User: The target is a YggT family protein from Atopobiaceae.

Target sequence: MANLSYVLYRLLDFYQILIIVEVALSWFRIGRDGVVADIQAVLRRLVEPYLGIFRRFVPPMGGLDFSPVVALLALQLVERIIL

Starting binder: SEEEERRRRLMEAIERLIEANKELIEELLKKVPPGSEAAHRVLFASVLVDILEEKYEEAKEEGGGPEELELIAAALDILLMALKNAKDEIEEAQ

Predicted starting complex, target first:
């Protein structure tokens, strides 16, 4: 059984979804207080270490940070080539 | 069973949310000036929806658990709200 590769694939899938949710919440400025703000803070803590790496290499274009797109594509590449 | 029915309902909701996001993205791309910040945000949302659709199709084929489907649905719902807010902003500027 290739259980380790499958587990890693599933974890990367979940992490990508978490990144998307955090990015979408960031766009809204919804729930500046309460439960949504707490959820966003946890998500940011989980995804920021990874996204922060890409922010150093991906310059903003037209005032928009494309780092999450590059970070997500990198994870998809890892899944398709290595796992 | 109740688990199978819940999964089926989540899949139907996800498919509706994907379609709603794609329709709104197409609508907004017609309204925004090319190369504007708004156009870039809508295109960014389009990429995110495509990634979520791919994840959904994989989960559907592999019999993925309801937790992953719920996350996908939540992400699509949040994206749809983001696009609706962007639509309101675009229409107010006119």
């Amino acid at each position: 059984m290739a259980n380790l590769s499958y587990v890693l694939y599933r974890l990367l899938d979940f992490y990508q979804i978490l990144i998307i949710v955090e990015v979408a919440l960031s766009w809204f400025r919804i729930g500046r207080d309460g439960v949504v703000a707490d959820i966003q803070a946890v998500l940011r803590r989980l995804v920021e270490p990874y996204l922060g790496i890409f922010r150093r290499f991906v310059p903003p274009m037209g005032g928009l940070d494309f780092s999450p797109v590059v970070a997500l594509l990198a994870l998809q590449l890892v899944e398709r080539i290595i796992l | 069973s109740e688990e199978e029915e819940r999964r089926r309902r989540l899949m139907e909701a996800i498919e509706r949310l994907i379609e709603a996001n794609k329709e709104l993205i197409e609508e907004l791309l017609k309204k925004v000036p090319p190369g504007s910040e708004a156009a870039h945000r809508v295109l960014f949302a389009s990429v995110l929806v495509d990634i979520l659709e791919e994840k959904y199709e994989e989960a559907k084929e592999e019999g993925g658990g309801p937790e992953e489907l719920e996350l996908i649905a939540a992400a699509l719902d949040i994206l749809l709200m983001a696009l609706k807010n962007a639509k309101d902003e675009i229409e107010e500027a006119q």

Reply: All structures and outcomes here are model predictions, untested by experiment.

User: What do Arg41Tyr, Glu54Thr and Lys55Tyr do to the binder? On the target, Arg41 touches Leu64, Glu54 bonds with Gln76 and Arg80, and Lys55 with Asp13, Gln16 and Glu79.

Reply: Predicted affinity falls sharply, and no reliable binding pose emerges. Losing the salt bridges of binder positions 54 and 55 may be responsible.

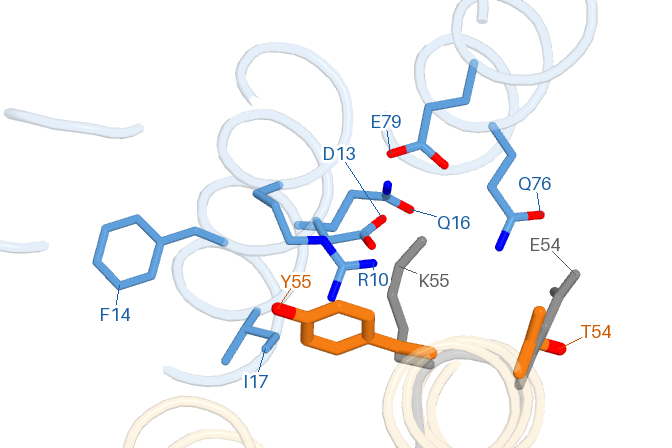
Lys55Tyr and Glu54Thr near the target's Asp13, Gln16 and Gln76, with old side chains gray, new ones orange and target residues blue. Each close-up shows one of several predicted models, with close polar atoms joined by dashes; the text counts only contacts that most of the models share.

User: What about Glu37Asp, Arg41Ser, Ile51Met and Ile78Leu? On the target, Glu37 grazes Gly62 and Gly63, Arg41 touches Leu64, Ile51 meets Ile20 and Leu72, and Ile78 meets Ala24, Leu25 and Phe28.

Reply: Predicted affinity falls. Met51 trades the target's Ile20 for Leu73, and Leu78 keeps only the target's Leu25, suggesting a poorer hydrophobic fit.

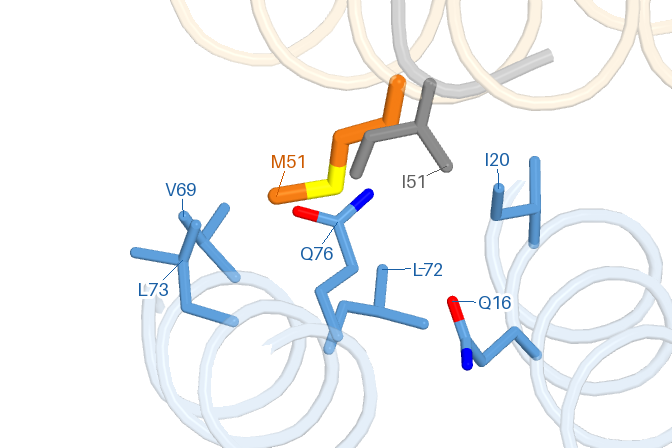
Ile51Met with the target's Ile20, Leu72 and Leu73.

User: And His40Gln with Ala82Leu? His40 rests against the target's Phe66, and Ala82 against its Trp27 and Phe28.

Reply: The pair lowers predicted affinity. Gln40 adds the target's Leu64, but Leu82 shifts to its Ala24, Leu25 and Ile30. The binder's Ala45 and Asn85 also lose their aromatic partners, so the extra bulk may displace the binder.

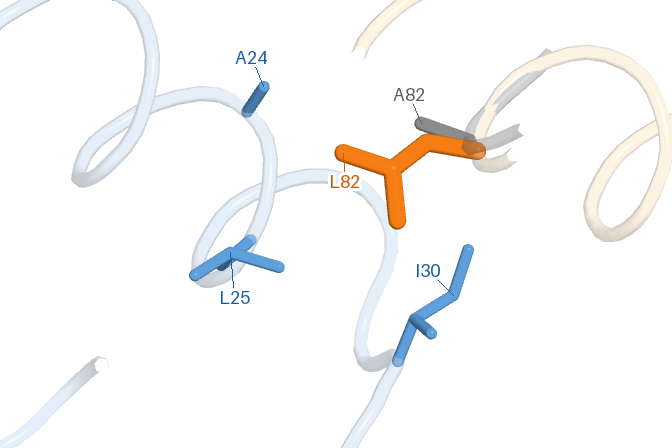
Ala82Leu with the target's Ala24, Leu25 and Ile30, the old binder overlaid on the new pose.

User: How do Phe44Leu, Leu48Trp and Glu62Asp fare? On the target, Phe44 contacts Val23, Trp27, Phe66, Pro68 and Val69, Leu48 touches Ile20, and Glu62 pairs with Arg10.

Reply: There is a large fall in predicted affinity, with no dependable pose. Reshaping two neighboring hydrophobic contacts at once may spoil the fit.

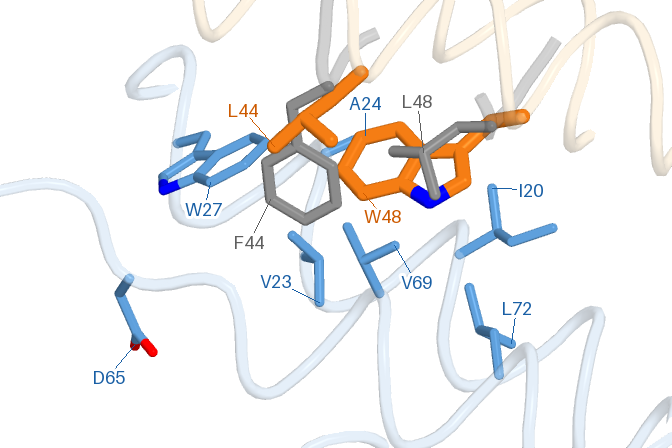
Phe44Leu and Leu48Trp with the target's Ile20, Val23, Trp27 and Val69.

User: What about Glu58Val, Leu79Ile, Met81Tyr and Ala82Met? Glu58 hydrogen-bonds to the target's Tyr9, Leu79 touches its Ala24, Met81 its Phe28, and Ala82 its Trp27 and Phe28.

Reply: Predicted affinity drops. Val58 cannot make that hydrogen bond, Ile79 only brushes the target, and Met82 loses the target's Trp27. Salt bridges from the binder's Lys55 and Glu62 also break, so the cost may be shared.

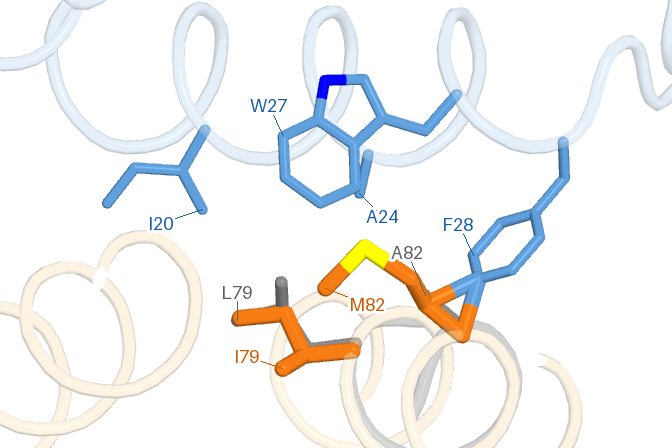
Ala82Met and Leu79Ile with the target's Ala24, Trp27 and Phe28.

User: And Phe44Ile, Glu68Ile and Ala75Ile? Phe44 sits in the target's patch around Trp27, Glu68 pairs with its Arg10, and Ala75 grazes its Ile17, Ile20 and Val21.

Reply: Predicted affinity falls steeply, and the pose is uncertain. Crowding at binder position 75 or thinner packing at 44 could contribute.

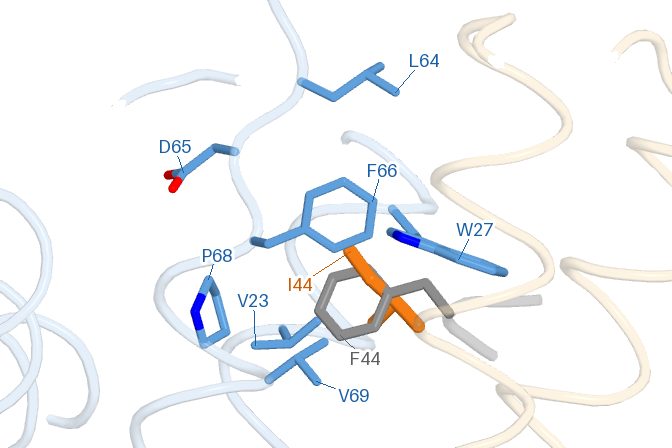
Phe44Ile with the target's Val23, Trp27, Phe66 and Val69.

User: How about Phe44Trp with Ala82Ile? Both original residues touch the target's Trp27.

Reply: This mutant has far lower predicted affinity and no trustworthy pose. Enlarging two side chains beside the same ring may overcrowd it.

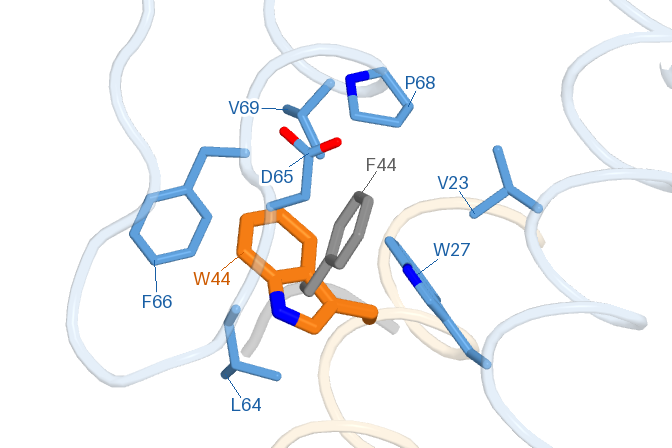
Phe44Trp with the target's Trp27, Phe66 and Val69.

User: What of Ala45Pro and Glu68Met? Ala45 touches the target's Trp27, while Glu68 pairs with its Arg10 but lies near its like-charged Asp13.

Reply: Predicted affinity holds about level, so the starting binder remains the best design so far. Pro45 meets the target's Phe28, and Met68 its Asp13, Phe14 and Ile17. New packing and less repulsion may offset the lost salt bridge.

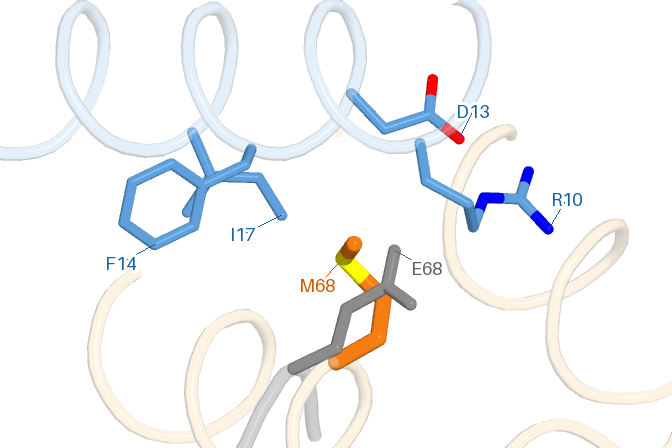
Glu68Met with the target's Arg10, Asp13, Phe14 and Ile17.

User: And Leu48Val, Glu62Asp, Leu71Tyr and Ile78Val? On the target, Leu48 touches Ile20, Glu62 pairs with Arg10, Leu71 meets Phe14, and Ile78 meets Ala24, Leu25 and Phe28.

Reply: Together they reduce predicted affinity. Tyr71 adds the target's Ile17, but Asp62 loses the salt bridge and Val78 touches only the target's Val21 and Leu25. The shorter side chains may lack reach.

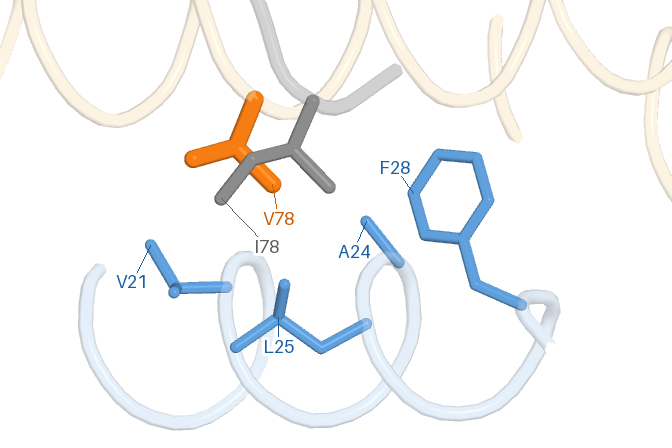
Ile78Val with the target's Val21, Ala24, Leu25 and Phe28.

User: What about Glu37Ile, Val47Ser, Leu52Phe and Leu71Gln? On the target, Glu37 grazes Gly62 and Gly63, Val47 grazes Val69, Leu52 contacts Ile17 and Ile20, and Leu71 touches Phe14.

Reply: Predicted affinity plunges, leaving no credible pose. Polar Ser47 and Gln71 may suit their hydrophobic surroundings poorly, or Phe52 may be too bulky.

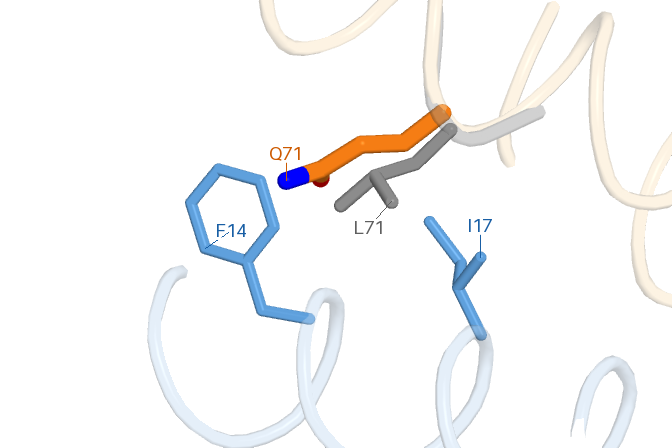
Leu71Gln with the target's Phe14 and Ile17, the mutant overlaid on the earlier design's pose.

User: How do Glu58Arg and Leu71Pro do? Glu58 hydrogen-bonds to the target's Tyr9 near its Asp13, and Leu71 touches its Phe14.

Reply: Predicted affinity rises, making this the best design so far. Arg58 keeps the hydrogen bond and also lies against the target's Tyr9, while Pro71 touches both its Phe14 and Ile17. Added packing and relief of repulsion with the target's Asp13 probably outweigh the salt bridges lost from the binder's Lys55 and Glu62.

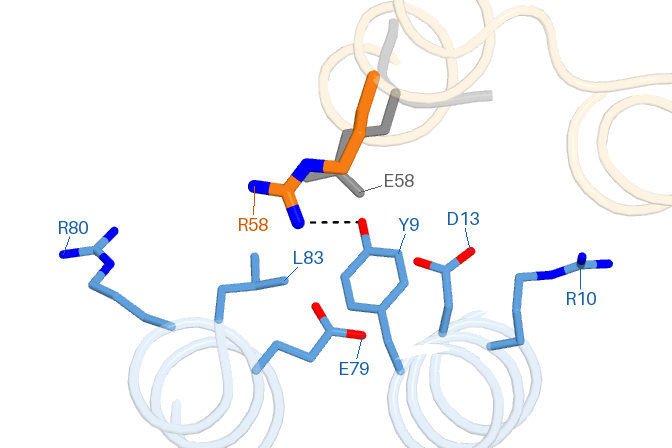
Glu58Arg with the target's Tyr9, Arg10 and Asp13.

User: From there, what about Ala45Ser, Leu48Tyr, Lys55His and Arg58His? On the target, Ala45 touches Trp27, Leu48 meets Ile20 and Trp27, Lys55 bonds with Asp13 and Gln16, and Arg58 with Tyr9.

Reply: Little changes in predicted affinity, and the mutations are not kept. Tyr48 adds the target's Val23, Val69 and Leu72, but His55 loses the salt bridge and His58 the hydrogen bond. These effects may cancel.

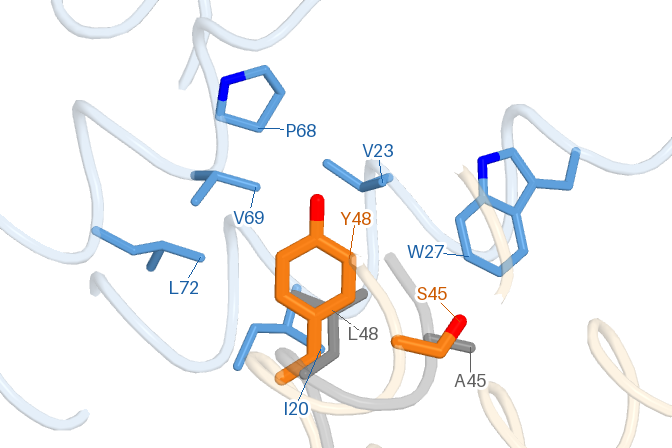
Leu48Tyr and Ala45Ser with the target's Ile20, Val23, Trp27 and Leu72.

User: And Arg41Lys, Val47Trp and Ala74Gly? Arg41 now just brushes the target's Trp27, Val47 grazes its Val69, and Ala74 makes no steady contact.

Reply: Predicted affinity stays about the same, so these are set aside too. Lys41 meets the target's Trp27 and Leu64, and Trp47 its Val69, Leu72 and Leu73. Contacts lost by the binder's Phe44, Ile51 and Leu79, or glycine loosening a helix, may offset that.

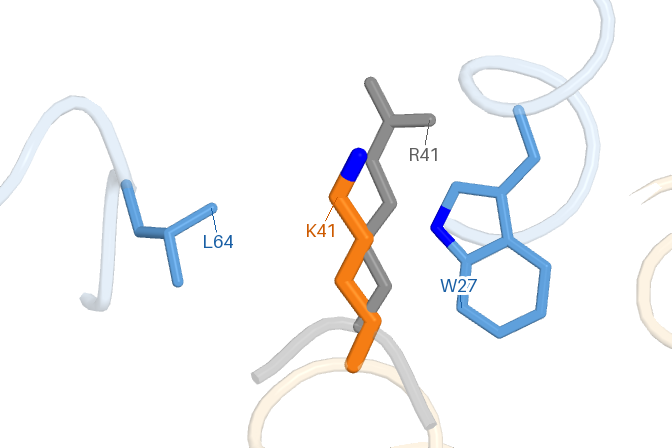
Arg41Lys with the target's Trp27 and Leu64.

User: What about Ala45Arg and Ala82Arg? Both alanines touch the target's Trp27, and Ala82 also its Ala24.

Reply: A sharp fall in predicted affinity follows, with no reliable pose. Long, charged side chains probably fit badly in these close hydrophobic contacts.

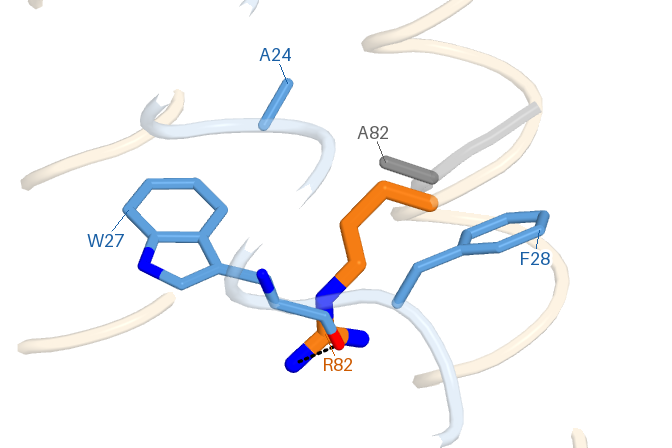
Ala82Arg with the target's Ala24, Trp27 and Phe28.

User: How about Arg41Lys, Phe44Ile, Leu48Phe and Asp77Ala? On the target, Arg41 brushes Trp27, Phe44 contacts Trp27, Phe66, Pro68 and Val69, Leu48 meets Ile20 and Trp27, and Asp77 has no steady partner.

Reply: Predicted affinity rises, and this becomes the best design so far. Lys41 settles against the target's Trp27, Ile44 keeps all but its Pro68, and Phe48 spans its Ile20, Val23 and Leu72. Phe44Ile appeared earlier in a mutant that fared badly, so context matters: here it may make room for the ring one helical turn away.

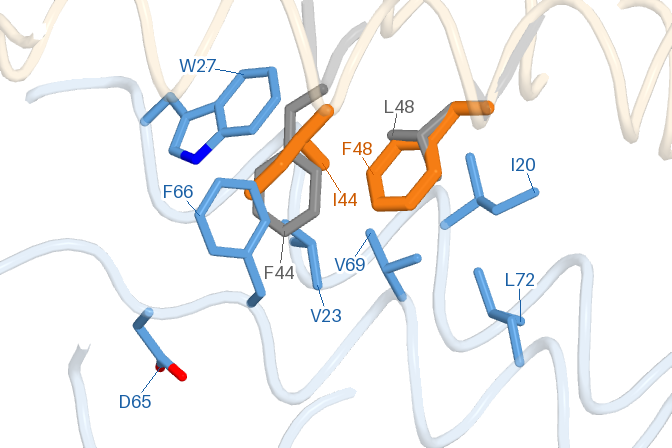
Phe44Ile and Leu48Phe with the target's Ile20, Val23, Trp27 and Leu72.

User: On that design, what do Val42Phe, Val47Trp and Glu57Arg do? Val47 touches the target's Val69, while Val42 and Glu57 make no steady contact.

Reply: They raise predicted affinity, and all are kept. Phe42 reaches the target's Phe28, and Trp47 covers its Val69, Leu72 and Leu73, while Arg57 stays unengaged. Broader hydrophobic coverage is a plausible reason, though Val47Trp came with no net gain earlier and cannot take sole credit.

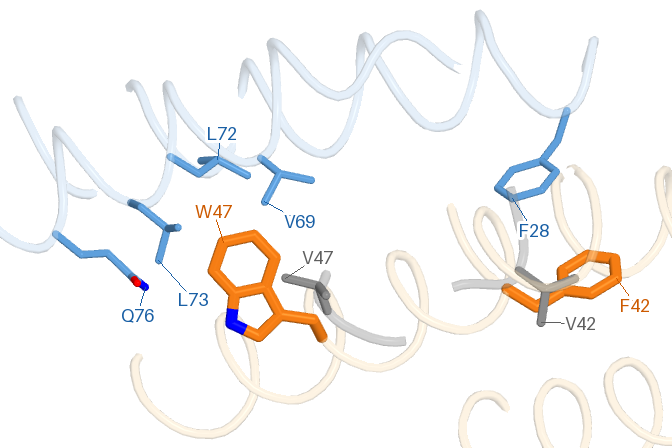
Val47Trp and Val42Phe with the target's Phe28, Val69, Leu72 and Leu73.

User: Which design is best overall, and what does this target want?

Reply: That last mutant is best, with predicted affinity far above the start.

Final binder: SEEEERRRRLMEAIERLIEANKELIEELLKKVPPGSEAAHKFLIASWFVDILEEKYRRAKEEGGGPEELEPIAAALAILLMALKNAKDEIEEAQ

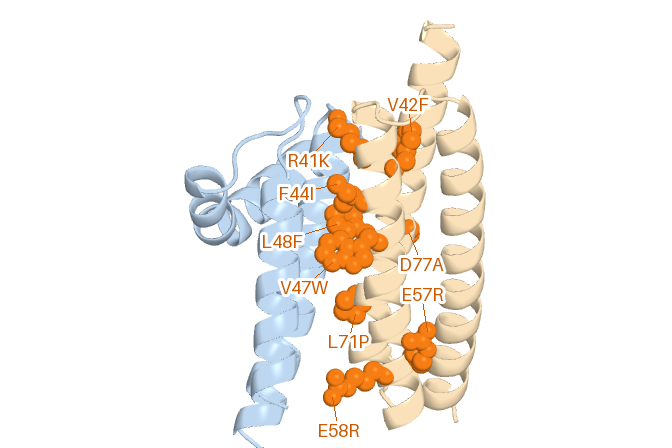
The final complex, with the target pale blue, the binder pale orange and side chains that differ from the start as orange spheres.

The predictions favor broad hydrophobic contact from the binder's second and third helices. In the second, aromatic Phe42, Trp47 and Phe48, alongside aliphatic Ile44, Ile51 and Leu52, cover the target's Ile20, Val23, Trp27, Phe28, Val69 and Leu72. In the third, Pro71 meets the target's Phe14 and Ile17, and Ile78 its Val21 and Leu25. At the polar end, positive side chains are favored: Lys55 for the target's Asp13 and Gln16, and Arg58 for its Tyr9.

The predictions argue against enlarging the binder's Ala82, replacing its Ile78, putting arginine at its position 45, or placing polar residues at its positions 47 and 71. Every mutant combined several mutations, so these preferences are inferences about individual positions.